Editing a minibinder against a DUF6898 protein

The target is a DUF6898 domain-containing protein from Alphaproteobacteria, possibly a single domain of it.

Target sequence: MNYAPDTGRGAGQPVRLGEVLFEFSAVGNSVKVCAVDTDTLVEATIFGPVSAGEPALRHAALQKLRYVLRKKQAEADTNKRLYA

Starting binder: SMYELIGEAMDNMSKDLLKKFLAFLKEMKEAVKKGVSDLKQYFMMQKFWNENKKSFKSKDRDKTYNLYLTGLQMAEDAEDYDDLIEMVEKKLQ

The predicted pose of the binder on its target:
């Protein structure tokens, strides 16, 4: 992959990640991908077909990790508004 | 985002398939509320796709599958599924 999509630009500031660790595990004819952001220790897990290939599976796991982190930040911001 | 991925996948669904997808999303919402594992949720997503893949409009069926699968796996809770249900209901109108 010579270009990594960045889907965060249209939704305000992109979620920043530290180093991300990936673990790939076989599950029958599918692959489990666990991505962990080392700065926050937030995890995201996705499953996909073996035929998708490692780069596509890694990209999907990163997409989910950024989404999960964005949701957690949005929840934290809402809580700050309530107690500010 | 979940909304962008699922929205694009939905553009490749017929009206009849969207009705089936709506029922499926309600089933997934209940599964999440009951704490069904991520792996079982994935198998439910695979089952729905496999039963209906011939009904998708797109020449790019593989691309649509990736959008569908990645987008649905971003849904974490019943609230996410409520958002997806609303999207389908709007498209059926």
């Amino acid at each position: 992959m010579n270009y990594a999509p960045d889907t965060g630009r249209g939704a305000g500031q992109p979620v920043r990640l530290g180093e991300v660790l990936f673990e790939f595990s076989a599950v029958g004819n599918s692959v489990k991908v666990c991505a962990v952001d080392t700065d926050t220790l937030v995890e995201a897990t996705i499953f996909g077909p073996v035929s998708a290939g490692e780069p596509a599976l890694r990209h999907a796991a990163l997409q989910k990790l950024r989404y999960v982190l964005r949701k957690k930040q949005a929840e934290a911001d809402t809580n700050k508004r309530l107690y500010a | 985002s979940m909304y962008e991925l699922i929205g694009e996948a939905m553009d490749n669904m017929s009206k009849d398939l969207l009705k089936k997808f709506l029922a499926f999303l309600k089933e997934m919402k209940e599964a999440v509320k009951k704490g069904v594992s991520d792996l079982k949720q994935y198998f439910m997503m695979q089952k729905f796709w496999n039963e209906n893949k011939k009904s998708f409009k797109s020449k790019d069926r593989d691309k649509t599958y990736n959008l569908y699968l990645t987008g649905l796996q971003m849904a974490e809770d019943a609230e996410d599924y409520d958002d997806l249900i609303e999207m389908v209901e709007k498209k059926l109108q």

All structures and outcomes here are a model's predictions, unverified by measurement.

Q: On the binder's third helix, Asp38 grazes the target's Phe47. What's the likely effect of arginine in place of Asp38?

A: Likely a loss in binding, so the starting design remains the running best. Arg38 puts a positive charge near the target's Lys64, and repulsion probably outweighs a new salt bridge from the binder's Glu76 to that lysine.

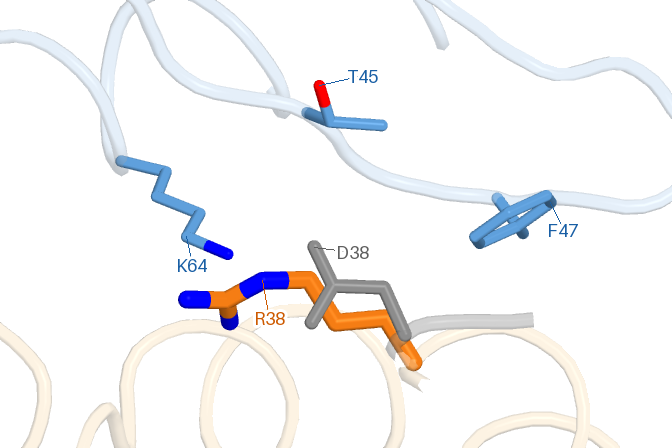
Arginine in place of Asp38 near the target's Thr45, Phe47 and Lys64, with the old side chain gray, the new one orange and target residues blue. These views use one predicted model apiece and draw its polar contacts as dashes; the description keeps to bonds found in a majority of the models.

Q: The binder's loop residue Glu76 brushes the target's Val68 and Lys71. Does phenylalanine in place of Glu76 outperform the running best?

A: No, predicted performance is on par, and Glu76 stays. The ring finds no steady partner and the binder shifts, gaining some packing but losing a hydrogen bond from its Gln73 backbone to the target's Lys64. These may cancel out.

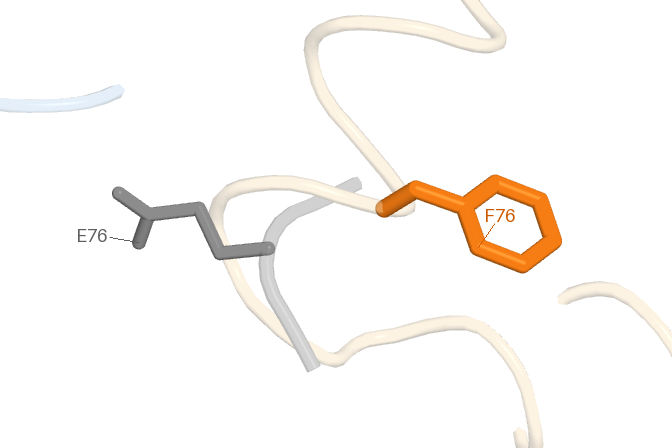
Phenylalanine in place of Glu76, with the old binder overlaid on the new pose and no target residue close enough to draw.

Q: Leu69, on the binder's fourth helix, lightly meets the target's Phe47, Gly48 and Pro49. How does arginine in place of Leu69 change binding?

A: It severely erodes predicted binding and is discarded. The model cannot place this variant with confidence. A long, charged side chain may fit poorly against this nonpolar stretch.

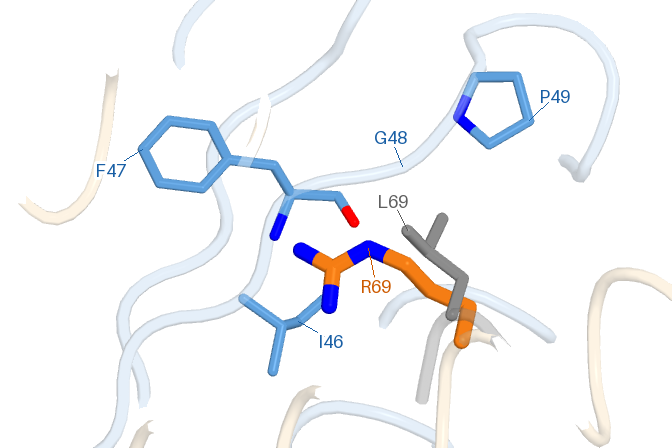
Arginine in place of Leu69, overlaid on the earlier pose beside the target's Ile46, Phe47, Gly48 and Pro49.

Q: Is histidine in place of Leu69, at that same lightly touching position, a neutral change?

A: No, it is predicted to be detrimental, though less so than arginine. His69 keeps no steady target contact. Leucine stays, its shape and nonpolar character apparently mattering more than its faint contacts suggest.

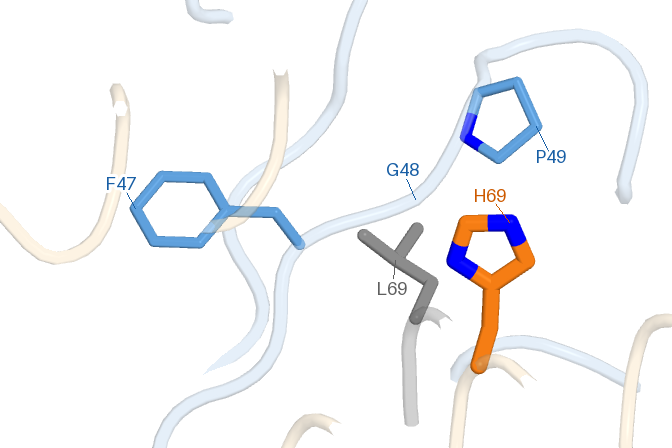
Histidine in place of Leu69, with the target's Phe47, Gly48 and Pro49.

Q: Tyr65, on the binder's fourth helix, rests against the target's Pro49. Would isoleucine in place of Tyr65 be an upgrade?

A: No, more of a wash in the model, so tyrosine stays. Ile65 loses the proline contact, which suggests that it contributes little.

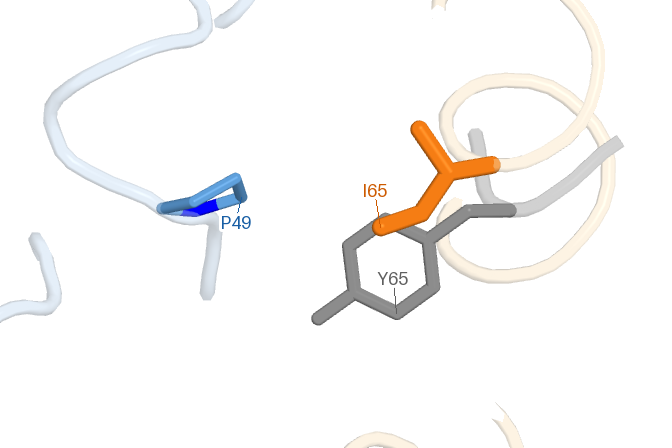
Isoleucine in place of Tyr65, with the target's Pro49.

Q: Leu5, on the binder's first helix, skims the target's Gln63. What's the likely effect of glutamine in place of Leu5?

A: Likely no real change, and the edit is dropped. Gln5 has no lasting target contact, and there was probably little to lose. The binder's Glu76 again pairs with the target's Lys64, without a net benefit.

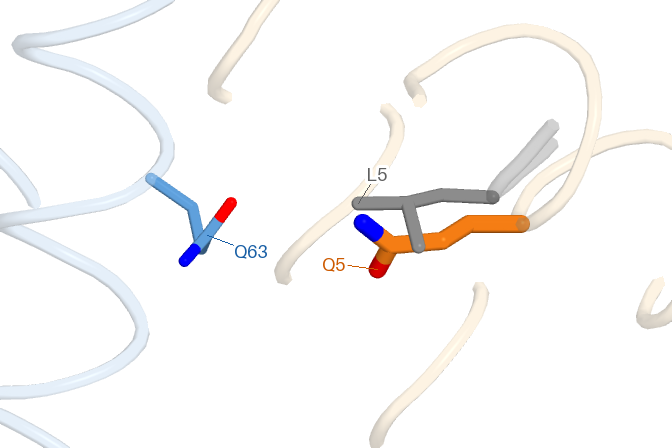
Glutamine in place of Leu5, with the target's Gln63.

Q: Tyr81, on the binder's fifth helix, has no steady target contact. Does tryptophan in place of Tyr81 outperform the running best?

A: Yes, it is predicted to bind better and becomes the running best. Trp81 makes no steady contact either, but the binder's Glu76 now bridges to the target's Lys64 and packs against its Val68. The larger ring may help settle the nearby loop, though the contacts don't establish this.

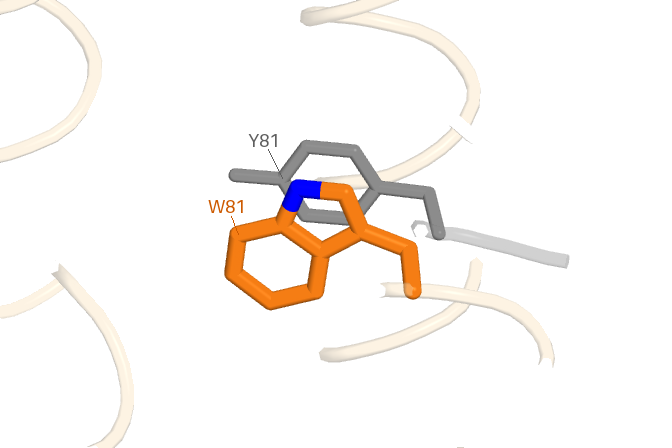
Tryptophan in place of Tyr81, with no target residue close enough to draw.

Q: On the binder's fourth helix, Gln73 lies against the target's Ile46 and Phe47 and hydrogen-bonds to the Phe47 backbone, while its own backbone bonds to the target's Lys64. Lys90, on the fifth helix, has no steady target contact. How does asparagine in place of Gln73, with alanine in place of Lys90, change binding?

A: The pair sharply erodes predicted binding and is rejected. Asn73 keeps the hydrogen bonds and the Ile46 contact but loses its packing with Phe47, and the binder's Glu76 leaves the target's Val68. The shorter amide is the natural suspect, but Ala90, though still away from the target, may share the blame.

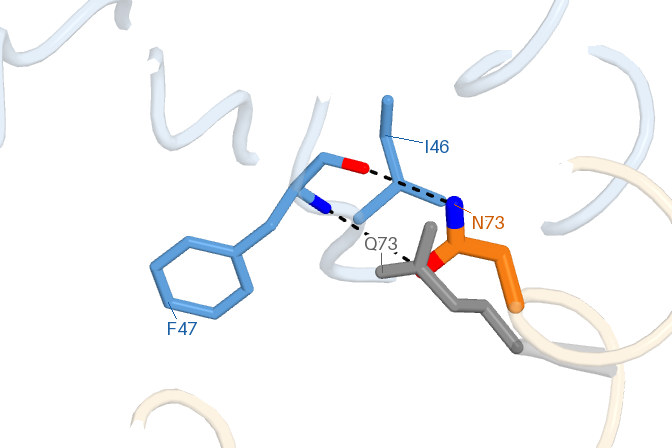
Asparagine in place of Gln73, with the target's Ile46 and Phe47.

Q: On the binder's third helix, Asp38 grazes the target's Phe47 and Phe43 has no steady target contact. Is glutamate in place of Asp38, with tyrosine in place of Phe43, a neutral change?

A: No, the pair is predicted to be beneficial, and both edits join the running best. Glu38 forms a salt bridge with the target's Lys64, and Tyr43 just reaches its Val27. A longer acid plausibly suits the spot where arginine fared poorly, but the credit cannot be divided between the edits.

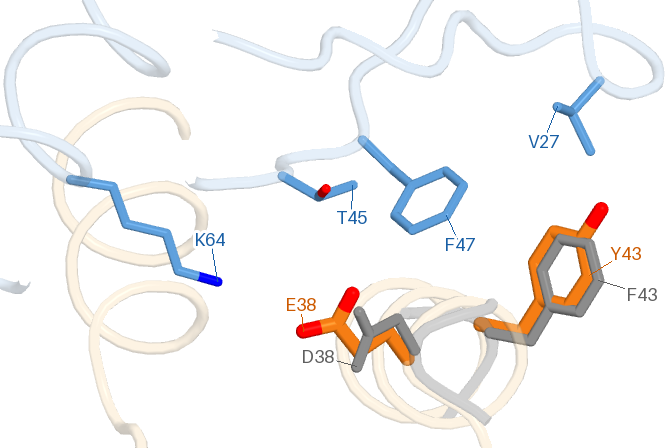
Glutamate in place of Asp38 and tyrosine in place of Phe43, with the target's Val27, Thr45, Phe47 and Lys64.

Q: Met2, on the binder's first helix, leans on the target's Tyr67. Asp80, on the fifth, packs against and hydrogen-bonds to that tyrosine, and forms a salt bridge with the target's Lys71. Would phenylalanine in place of Met2, with alanine in place of Asp80, be an upgrade?

A: No, a predicted downgrade, and neither is kept. Phe2 still meets Tyr67, but Ala80 loses aspartate's contacts, and the binder's Glu76 trades packing with the target's Val68 for Lys64. Removing the acid is the likelier cause, though the pairing leaves that uncertain.

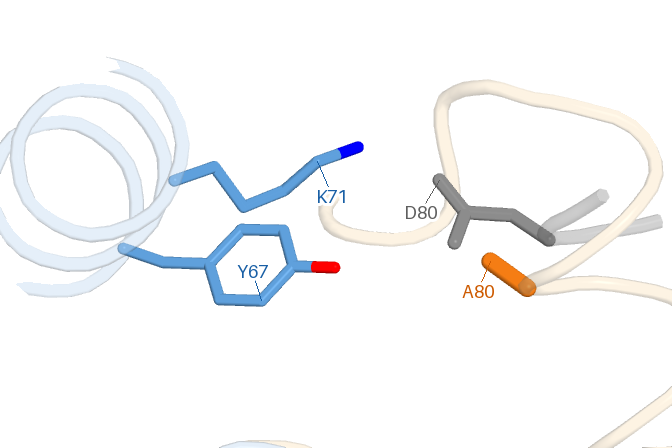
Alanine in place of Asp80, with the target's Tyr67 and Lys71.

Q: Asn66, on the binder's fourth helix, has no steady hold on the target. What's the likely effect of methionine in place of Asn66?

A: Likely a gain in binding, making this the running best. Met66 nestles against the target's Pro49 and Ala52. Its flexible, nonpolar chain seems to cover a small hydrophobic patch that asparagine left unused.

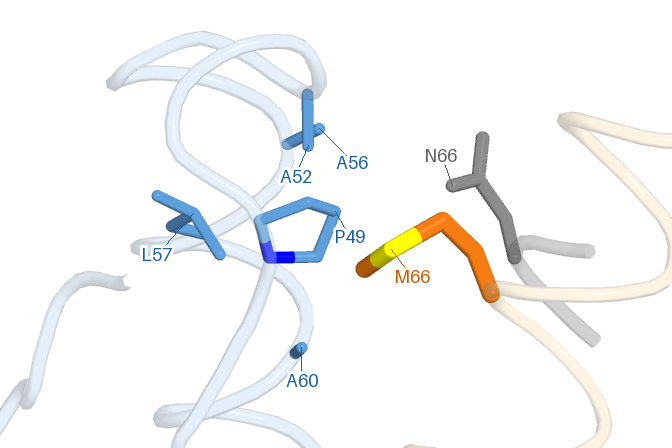
Methionine in place of Asn66, with the target's Pro49, Ala52, Ala56, Leu57 and Ala60.

Q: Tyr42, on the binder's third helix, hydrogen-bonds to the target's Ser30 and lies across Ser30, Phe47 and Gly48. The binder's loop residue Asp77 pairs with the target's Lys71 but sits near its negatively charged Glu75. Does tryptophan in place of Tyr42, with glutamate in place of Asp77, outperform the running best?

A: No, it underperforms in the model, and both are dropped. Trp42 keeps tyrosine's contacts and adds the target's Pro49, while Glu77 loses steady contact. The binder's Glu38 loses its salt bridge, and its Met66 moves from the target's Pro49 and Ala52 to Ala56. Either edit could be responsible.

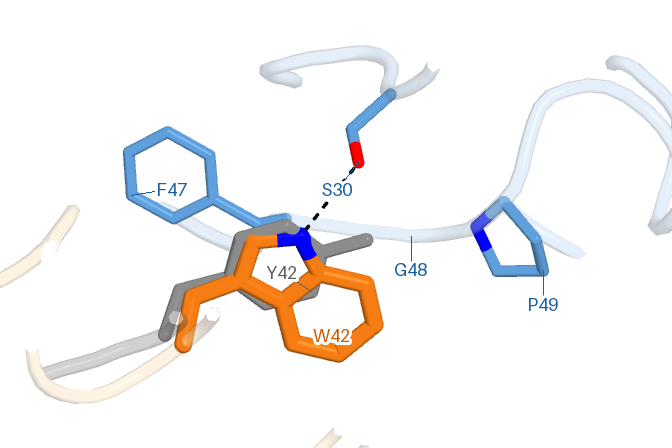
Tryptophan in place of Tyr42, alongside the target's Ser30, Phe47, Gly48 and Pro49.

Q: With the binder's Tyr42 still against the target's Ser30, Phe47 and Gly48, how does tryptophan in place of Tyr42 change binding by itself?

A: It erodes predicted binding even alone, so tyrosine stays. Trp42 again reaches Pro49, but the binder's Glu38, Met66 and Glu76 lose touch with the target's Lys64, Pro49 and Val68, respectively. The bulkier ring seems to gain its contact at the expense of others.

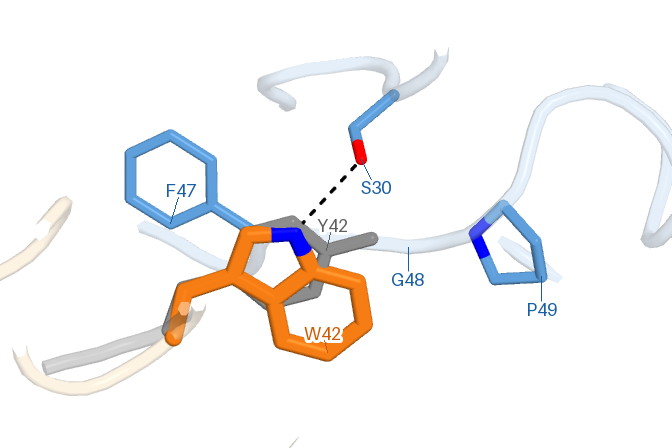
Tryptophan in place of Tyr42 as a single edit, with the target's Ser30, Phe47, Gly48 and Pro49.

Q: The binder's Met66 sits against the target's Pro49 and Ala52. Is histidine in place of Met66 a neutral change?

A: No, it is modelled as detrimental, and methionine stays. His66 only brushes the target's Ala56 and Ala60. Like asparagine, it is probably too short and polar for the patch.

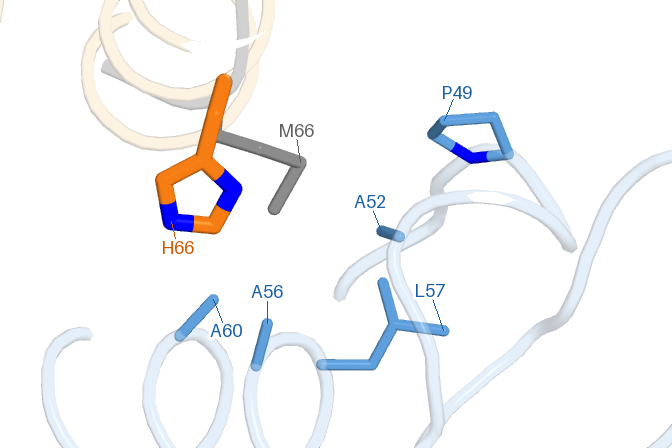
Histidine in place of Met66, with the target's Pro49, Ala52, Ala56, Leu57 and Ala60.

Q: The binder's Asp80 packs against the target's Tyr67 and Lys71, with a hydrogen bond to the former and a salt bridge to the latter. Would tyrosine in place of Asp80 be an upgrade?

A: No, a computed downgrade, so aspartate stays. Tyr80 merely grazes Tyr67, although the binder's Asp77 does escape the like charge of the target's Glu75. Together with the alanine variant, this suggests the site needs a compact acid.

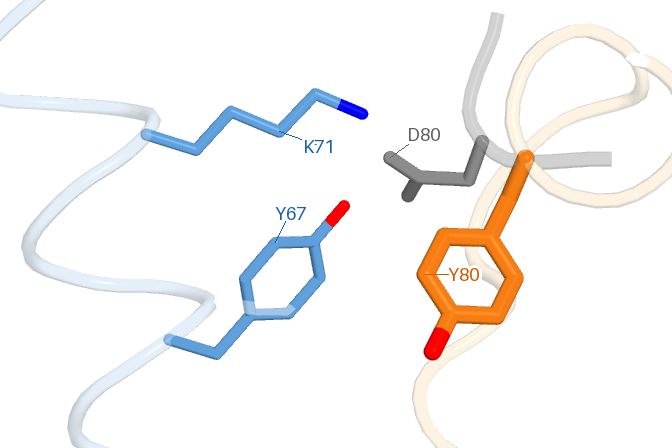
Tyrosine in place of Asp80, with the target's Tyr67 and Lys71.

Q: The binder's Leu69 skims the target's Phe47, Gly48 and Pro49, while its Glu76 bridges to the target's Lys64 and rests on Val68. What's the likely effect of phenylalanine in place of Leu69, with tryptophan in place of Glu76?

A: Likely a large loss in binding, and neither is kept. Phe69 finds no steady contact, and Trp76 lies against the target's Val68 and Lys71 but gives up the salt bridge. The binder's Glu79 pairs with Lys71, while its Met66 loses Pro49. Earlier rounds make position 69 a suspect, but either edit may contribute.

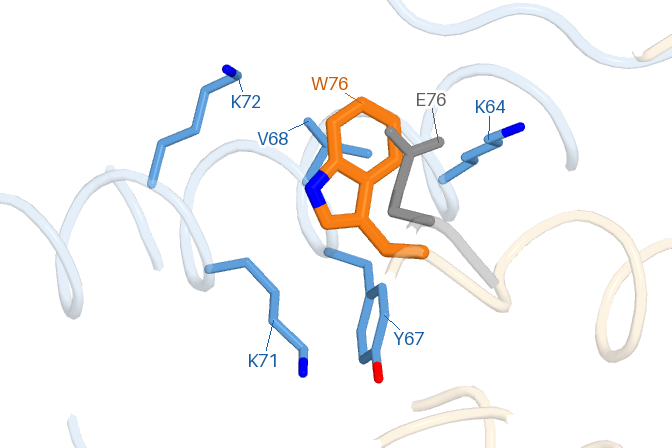
Tryptophan in place of Glu76, with the target's Lys64, Tyr67, Val68, Lys71 and Lys72.

Q: Leu39, on the binder's third helix, packs against the target's Val27 and Phe47. Does valine in place of Leu39 outperform the running best?

A: No, predicted performance is on par, and leucine stays. Val39 keeps Phe47 but loses Val27, suggesting the latter contact is dispensable.

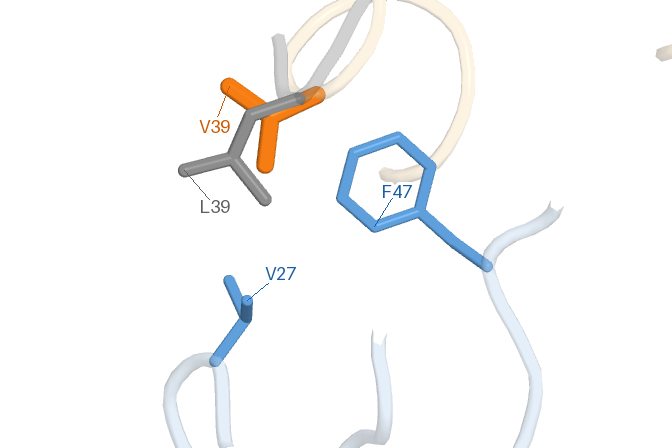
Valine in place of Leu39, with the target's Val27 and Phe47.

Q: The binder's Tyr42 covers the target's Ser30, Phe47 and Gly48 and hydrogen-bonds to the serine. How does glutamine in place of Tyr42 change binding?

A: It greatly erodes predicted binding and is rejected. Gln42 retains only Phe47. The binder's Gln46 takes over the bond to Ser30, but its Glu38 loses the salt bridge and its Asp80 stops packing against the target's Tyr67. Tyrosine's flat ring seems to seat the wider interface in a way neither glutamine nor tryptophan can.

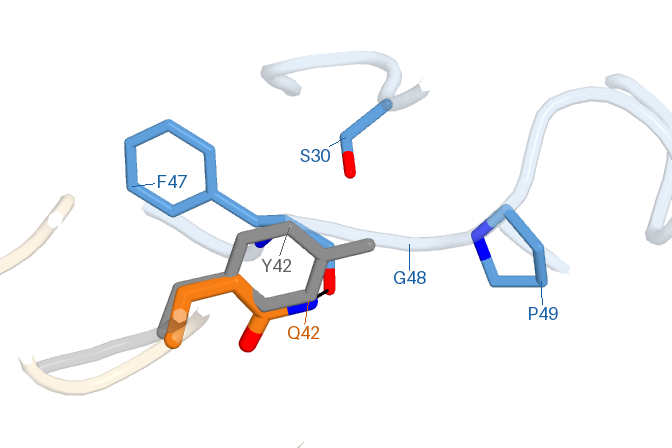
Glutamine in place of Tyr42, with the target's Ser30, Phe47, Gly48 and Pro49.

The best design overall carries glutamate in place of Asp38, tyrosine in place of Phe43, methionine in place of Asn66 and tryptophan in place of Tyr81. It is predicted to bind far better than the start, with a confidently modelled interface.

Final binder: SMYELIGEAMDNMSKDLLKKFLAFLKEMKEAVKKGVSELKQYYMMQKFWNENKKSFKSKDRDKTYMLYLTGLQMAEDAEDWDDLIEMVEKKLQ

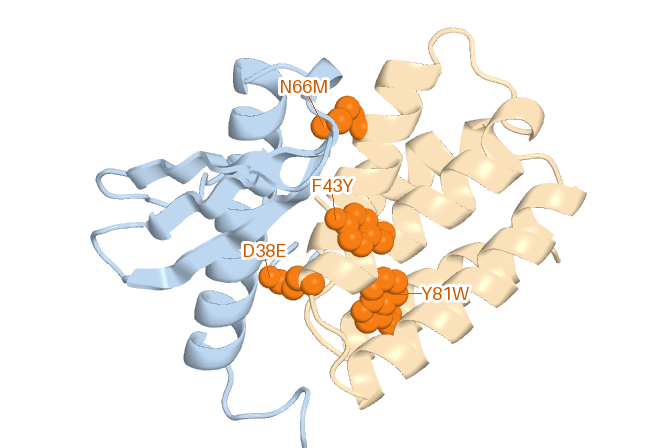
The final complex, with the target pale blue, the binder pale orange and the side chains that differ from the start as orange spheres.

Along the target's strands, the predictions favor a closely fitted binder: Tyr42 over the target's Ser30, Phe47 and Gly48, Leu69 beside that same stretch, and flexible, nonpolar Met66 on the target's Pro49 and Ala52. The binder's Gln73 probably needs its full length to pack against Phe47 while bonding to its backbone.

Along the target's helix, they favor acids: the binder's Glu38 and Glu76 facing Lys64, and its Asp77 and Asp80 facing Lys71, with Asp80 also bonding to Tyr67. Of these, Asp80 has the most direct support. Tryptophan at binder position 81 appears to help indirectly, while positions 5, 39 and 65 tolerate the replacements tried.

The predictions argue against positive charge at binder position 38, a larger ring or a small amide at 42, short polar side chains at 66, arginine or histidine at 69, and giving up the acid at 80.